A phenylalanine on a helix, close to a valine-rich strand, is the most distinctive residue of this site on a putative quinol monooxygenase from Ilumatobacter. The binder is a nanobody. Nothing here comes from an assay: all structures and effects on binding are computed predictions.

Target: MSKVSVIAKITANEGQRSDMIAAMGTMMEHVEANEPDTLKYILMEDGQDDDVVWMYEEYTDDEAFQAHGTSDTMKELGAALRPYAAGRPQVIVCNPVRGKGL

Starting nanobody: QVQLQESGGGLVMTGGSLRLSCAVSGRTIIRLEMAWFRQAPGKEREFVSGMVVVFGLTYSADSVKDRFTISRDKTKNTVYLQMNSLKPEDTAVYYCAAADELSFGENVGPEDYAYWGQGTQVTVSS

Here is the predicted structure of the unmutated complex.
């Protein structure tokens, strides 16, 4: 089985990054409680651009990634973020090759 | 080496239906943004319908949104285009396309897609 890494960039409307982060709270709690195959789910603020949030995610395999992506909670997250998002997220799916922490 | 293979094209009467298939090898479709494009003779290739497969999020051109539906079968690593209420204006070569970066289909140009099938002809007769 091959792990899946995901890097996502989400841009908030000017002045609304903290609101967007707060809106992500339900998904963060859901992943912690219900998704044992979501191995990493890390919400980060961009250090230079005050409008930008990053996600770093890691999944056991493709099936775990899809289960996260099609969950009812993920659909609710999309709706909850819409008022604060300045555009669509950029999502890059990777195969981890090697490294510390894998 | 991601490879896309369309099938299901053919001749159909106005008002009829067809289902196109795009079988993908070399990559699981859940890692891809998938789209259908079409090209009529003398015209530029135009966006028809797309999907961010992992999320099941679909979007379609206004001209087809009430008649065409994109769907997926993860087990067969295949996406489909169900085309209903076909019109002569739908006559074109239909292409399946895929992108590694999930852009959520806001960019509907062919240049945003790295992988392409060879196309399947759909002809709608009066």
């Amino acid at each position: 089985m091959s792990k899946v890494s995901v890097i996502a960039k989400i841009t908030a409307n000017e002045g609304q990054r903290s609101d967007m982060i707060a809106a992500m709270g339900t998904m963060m709690e859901h992943v912690e409680a219900n998704e044992p195959d979501t191995l990493k789910y890390i919400l980060m603020e961009d250090g230079q651009d005050d409008d930008v949030v990053w996600m770093y995610e890691e999944y056991t395999d493709d099936e775990a990634f899809q289960a996260h992506g099609t969950s009812d909670t993920m659909k609710e997250l999309g709706a909850a973020l819409r008022p604060y998002a300045a555009g669509r997220p950029q999502v890059i799916v990777c195969n981890p090759v090697r490294g510390k922490g894998l | 080496q991601v490879q896309l293979q369309e099938s299901g094209g053919g001749l159909v009467m106005t008002g009829g239906s067809l289902r196109l298939s795009c079988a993908v090898s070399g990559r699981t479709i859940i890692r891809l943004e998938m789209a259908w494009f079409r090209q009529a003779p003398g015209k530029e290739r135009e966006f028809v319908s797309g999907m961010v497969v992992v999320f099941g999020l679909t979007y379609s051109a206004d001209s087809v949104k009430d008649r065409f539906t994109i769907s997926r079968d993860k087990t067969k690593n295949t996406v489909y285009l169900q085309m209903n209420s076909l019109k002569p204006e739908d006559t074109a070569v239909y292409y399946c396309a895929a992108a590694d970066e999930l852009s959520f289909g806001e960019n509907v140009g062919p240049e945003d897609y790295a992988y392409w099938g060879q196309g399947t002809q759909v002809t709608v007769s009066s």

Numbering is sequential along each chain and follows no antibody scheme. Each step mutates the parent sequence, meaning the best nanobody so far. The starting design cannot be placed reliably on the target.

The first step tests V54F in CDR2, and the result is a predicted loss of binding. The side chain becomes larger and aromatic, but neither version docks convincingly, so contacts cannot explain the loss.

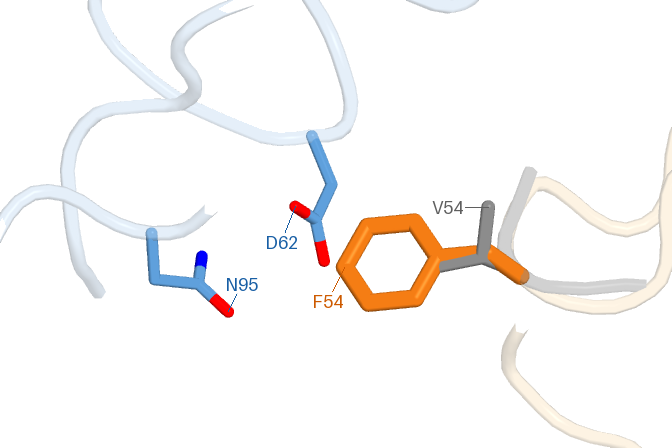
V54F near target D62 and N95, with the old binder laid onto the new pose (old side chain gray, new orange, target residues blue). Dashes in these pictures mark polar contacts in a single prediction; the discussion ignores those that don't recur across predictions.

With T28S in CDR1, the complex is predicted to form about as readily. Serine keeps the hydroxyl and hydrogen-bonds to target D62, but this brings no clear advantage, so T28 stays.

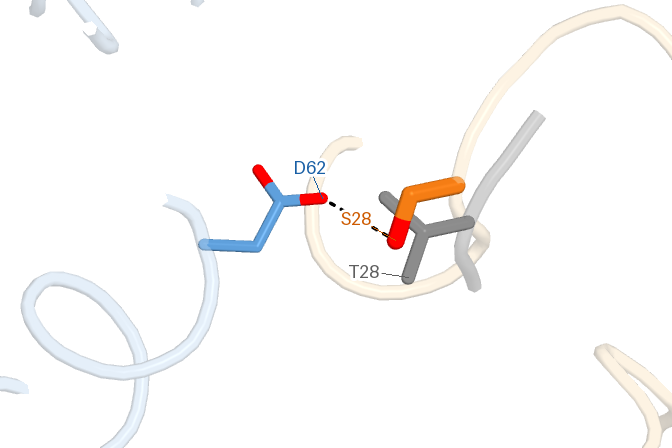
T28S beside target D62.

R31K in CDR1 makes the modelled binder less sticky. Lysine keeps the charge but has fewer hydrogen-bond donors than arginine. Without a reliable pose for either, the cause remains open.

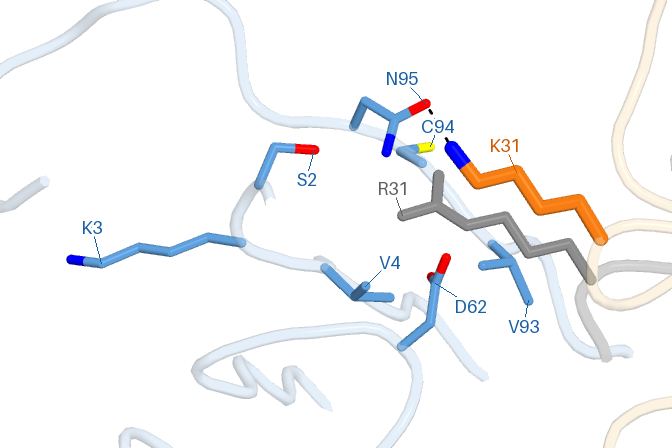
R31K with target V4, D62, V93 and N95.

For I30M in CDR1 with F55V in CDR2, predicted binding falls below that of the parent sequence. One side chain becomes more flexible and the other loses its ring, but placement is still too uncertain to blame either.

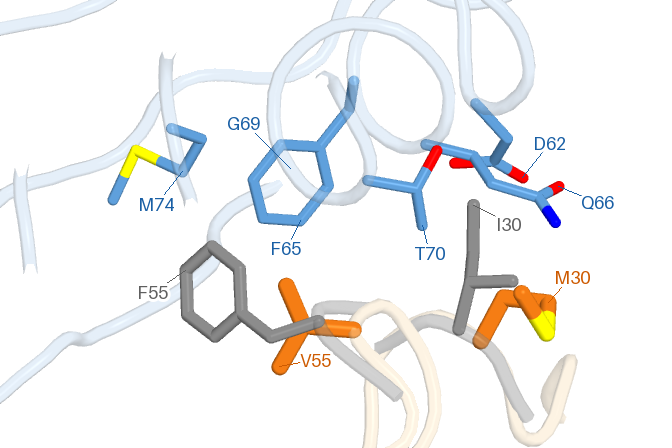
I30M and F55V with target D62, F65, Q66 and M74.

With S103R and E106P in CDR3, the complex is expected to form more readily, and this becomes the parent sequence. A defined pose emerges, with binder R103 grazing target R88, P89 and Q90, and binder P106 grazing R88. Such light contacts explain little. Proline may stiffen the loop, but the two effects cannot be separated.

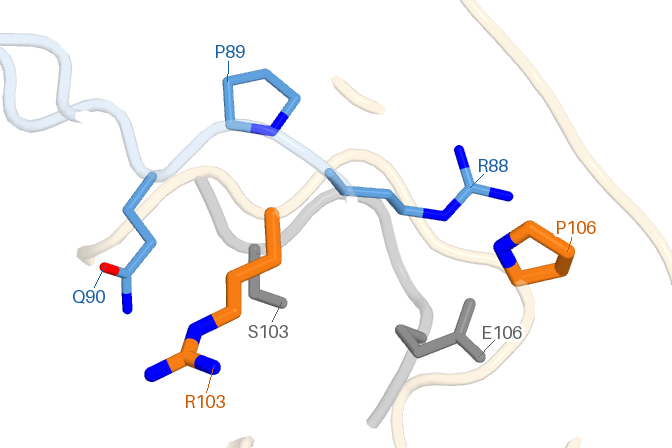
S103R and E106P with target R88, P89 and Q90.

I30P with F55M leaves the binder far less sticky in the prediction. In the parent sequence, I30 rests against target D62, and F55 covers F65, Q66, G69 and T70 on the target helix. The variant has no dependable pose, perhaps because proline distorts CDR1 or methionine cannot replace the ring.

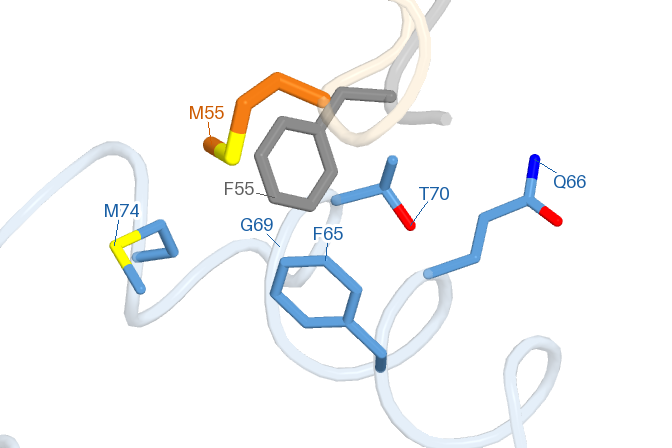
F55M laid onto the earlier pose, with target F65, Q66, G69, T70 and M74.

Testing F55Y with G56D gives a predicted gain in binding, and both join the parent sequence. Binder Y55 keeps target G69 and trades F65, Q66 and T70 for M74. Binder D56 now lies against T70, where glycine had no lasting contact. The pair may cover the helix better, though neither earns the credit alone.

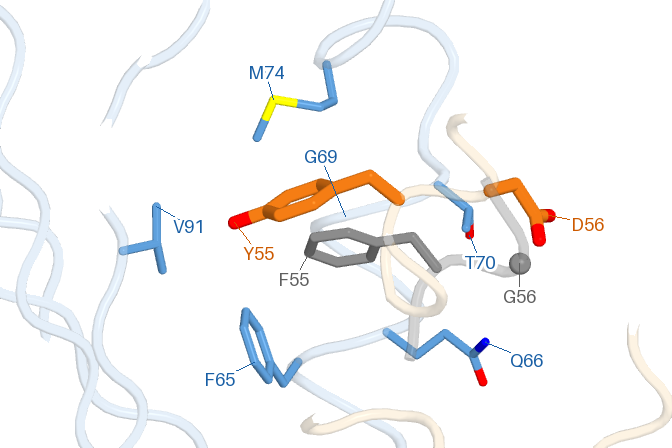
F55Y and G56D with target F65, G69, T70 and M74.

After I30K and D56S, the modelled complex forms far less readily. Binder I30 and D56 had been touching target Q66 and T70 respectively, and now the pose is uncertain. A charge in place of a hydrophobic side chain could be responsible, as could losing the aspartate.

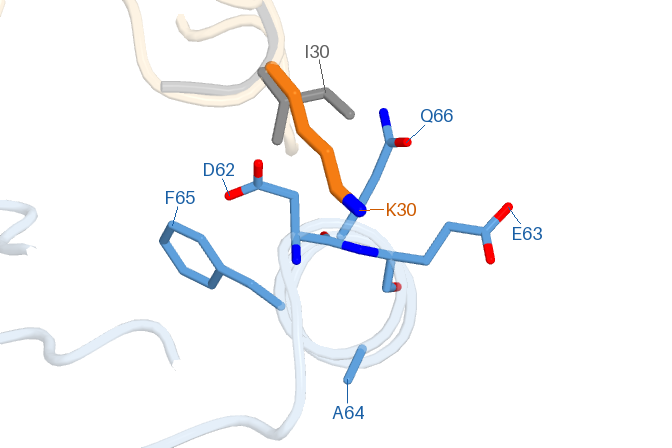
I30K laid onto the earlier pose, with target D62 through Q66.

V53P with V54T is predicted to make the binder far less sticky. Previously, binder V53 brushed target Q66 and V54 sat against F65 and Q66. Now the pose shifts, with P53 on target V91 and T54 keeping only F65. New contacts appear, including a salt bridge from binder E33 to target R88, but binder R31 loses target V4, V93 and N95. The new contacts apparently do not repay those losses.

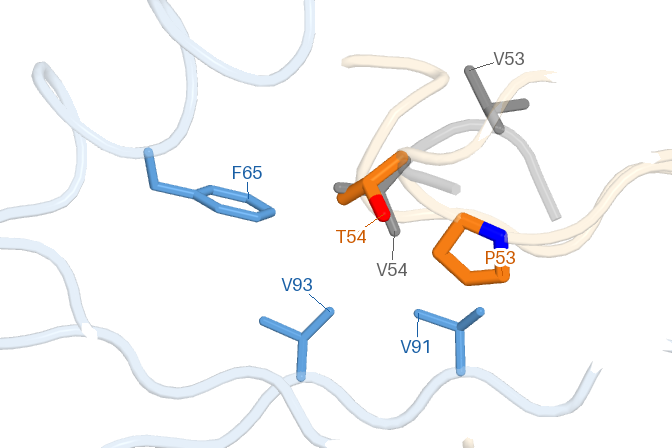
V53P and V54T with target F65, V91 and V93, the old binder laid onto the new pose.

For Y55W alone, the result is a large loss in computed binding. Tryptophan keeps target G69 but exchanges M74 for V91. Binder F104 loses its own contact with V91, while binder R103 settles against target R88. The bigger ring may be intruding on CDR3's space, so being aromatic seems insufficient here.

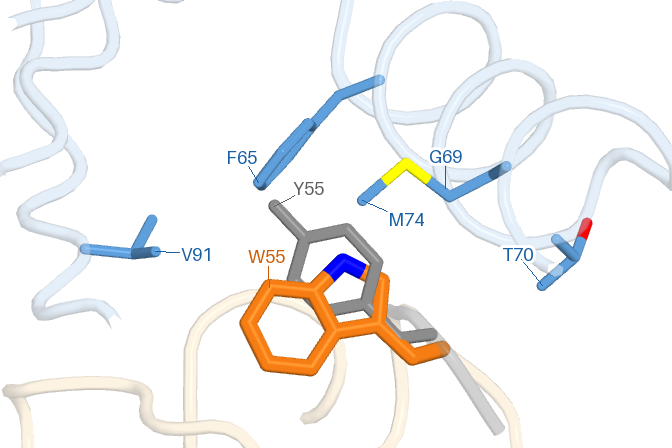
Y55W with target G69, M74 and V91.

With L102M in CDR3, the complex is predicted to form more readily, and the mutation is carried forward. Both residues lean on target V91 and share a backbone-to-backbone hydrogen bond with it. The unchanged contacts do not explain the gain, though unbranched, flexible methionine may fit the strand more comfortably.

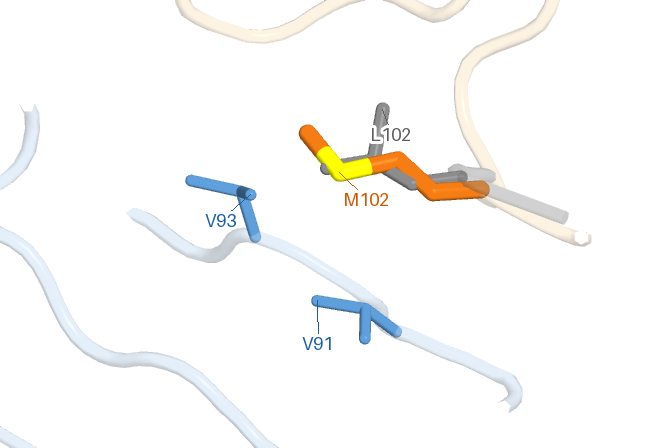
L102M with target V91 and V93.

I30L with F104L renders the modelled binder far less sticky. Binder position 30 still meets target Q66. Binder L104 keeps target P89 and V91 but gives up the ring's packing against R88, and its backbone hydrogen bond moves from R88 to P89. Among other changes, binder R103 approaches the like-charged R88, and binder Y55 and E101 lose target M74 and I92. Losing an aromatic face against arginine is a plausible cause, but I30L may contribute.

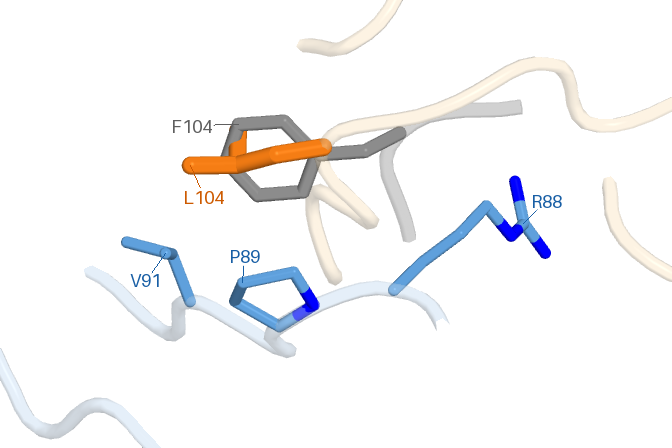
F104L with target R88, P89 and V91.

Binding of the I30V and Y55R variant is predicted to fall far below that of the parent sequence. Binder I30 had contacted target Q66, and Y55 had contacted G69 and M74, but no reliable pose remains. Arginine probably suits that nonpolar patch poorly, although the shorter valine may matter too.

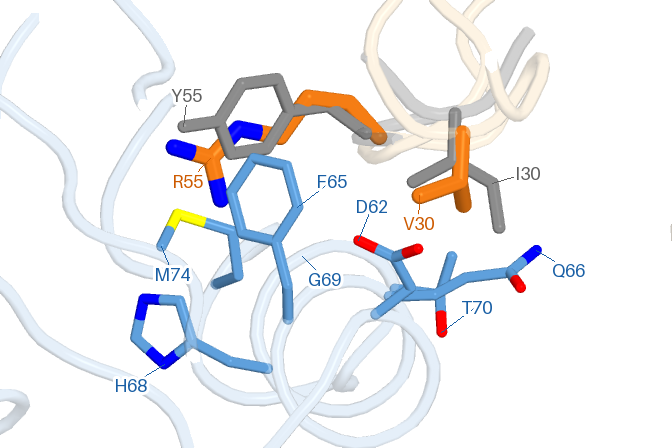
I30V and Y55R with target D62, Q66, G69 and M74.

With T28H and V53H, the complex is expected to form far less readily. Binder T28 and V53 only skim target D62 and Q66 respectively, yet the variant cannot be placed with confidence. One or both positions may lack room for a ring.

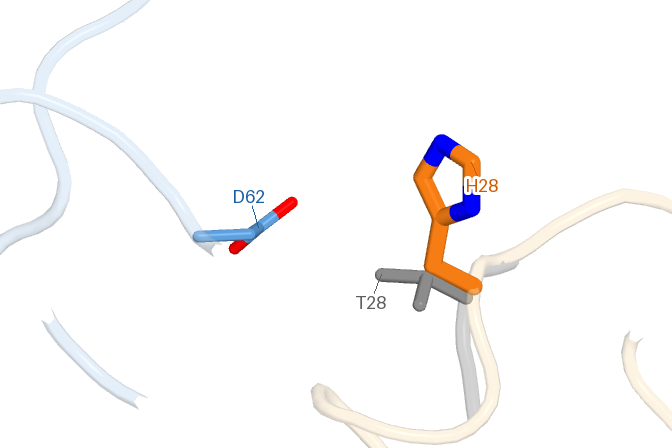
T28H laid onto the earlier pose, beside target D62.

R31K with E101I makes the binder far less sticky in the model, and its pose becomes uncertain. Binder R31 had lain against target V4 and V93, formed a salt bridge with D62 and hydrogen-bonded to N95, while binder E101 rested on target I92. Lysine probably cannot do all of arginine's jobs, which fits the earlier loss with R31K alone. The share due to E101I is unknown.

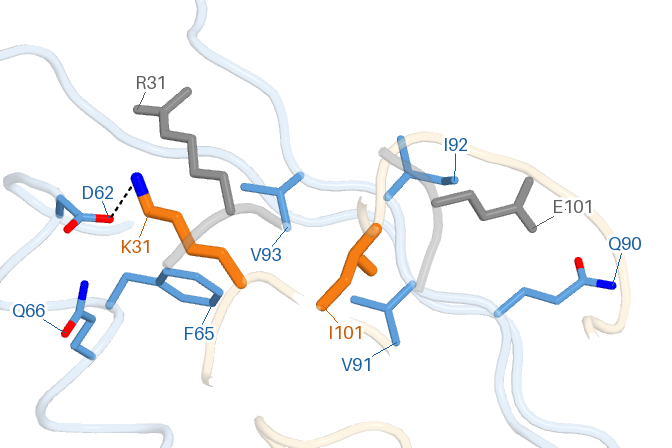
R31K and E101I with target D62, Q90, I92 and V93.

For V54E with Y55G, predicted binding shows a large loss, with no trustworthy placement. The original pair covers target F65, Q66, G69 and M74. Glutamate would bring a charge next to F65, and glycine removes the ring entirely, so either could undo the packing on the helix.

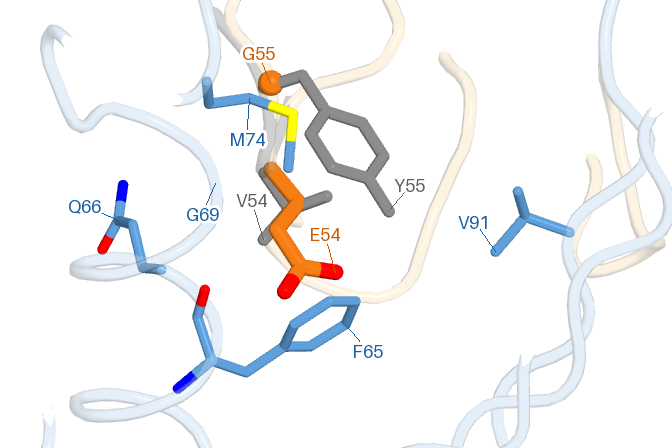
V54E and Y55G laid onto the earlier pose, with target F65, Q66, G69 and M74.

After R31M and Y55T, the computed complex forms far less readily and has no settled pose. Methionine cannot reproduce the salt bridge to target D62, and threonine is probably too short to span target G69 and M74. The step does not separate these costs.

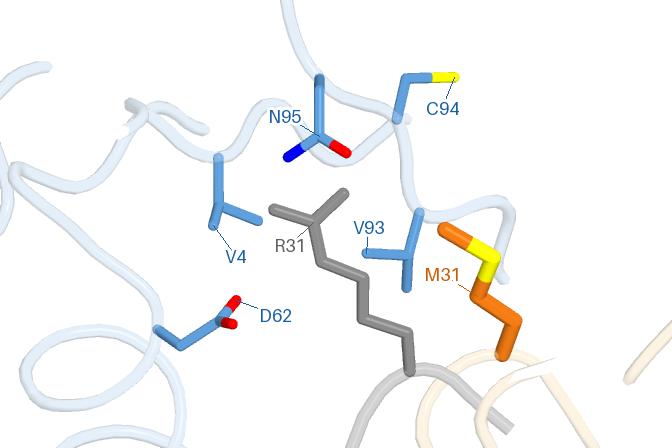
R31M with target V4, D62, V93 and N95.

The best design overall carries F55Y, G56D, L102M, S103R and E106P. It is predicted to bind far better than the start, with moderate confidence in the modelled interface.

Final nanobody: QVQLQESGGGLVMTGGSLRLSCAVSGRTIIRLEMAWFRQAPGKEREFVSGMVVVYDLTYSADSVKDRFTISRDKTKNTVYLQMNSLKPEDTAVYYCAAADEMRFGPNVGPEDYAYWGQGTQVTVSS

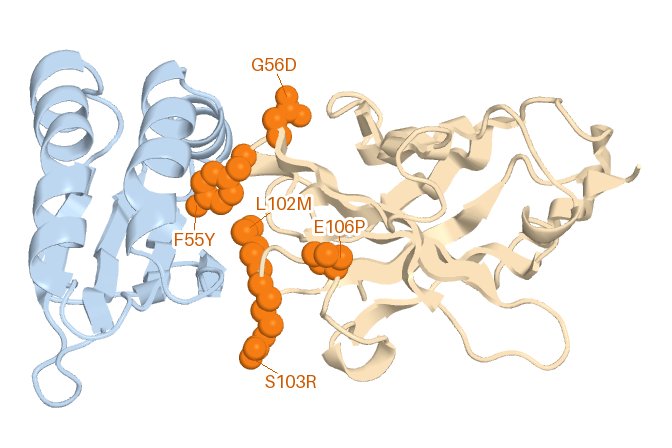
The whole final complex, with the target pale blue, the binder pale orange and side chains that differ from the start as orange spheres.

The predictions favor a binder that holds the target's helix and strand together. On the helix, they favor compact hydrophobic residues at binder positions 30, against Q66, and 54, against F65 and Q66. Tyrosine at 55 covers target G69 and M74, and framework K74 of the binder adds a hydrogen bond to Q66. Arginine at binder position 31 links target D62 to V4, V93 and N95.

Along the strand and its adjoining loop, the favored arrangement puts binder E101 on target I92, a flexible methionine at 102 on V91 with their backbones paired, and phenylalanine at 104 across R88, P89 and V91. Binder D56, R103 and P106 are worth keeping, although each arrives as part of a pair and none is a main contact in the final model.

The predictions argue most directly against lysine at binder position 31, phenylalanine at 54 and tryptophan at 55. With less certainty, since these mutations come in pairs, they also discourage charge at 30, 54 or 55, proline at 30 or 53, histidine at 28 or 53, and removing the rings at 55 and 104.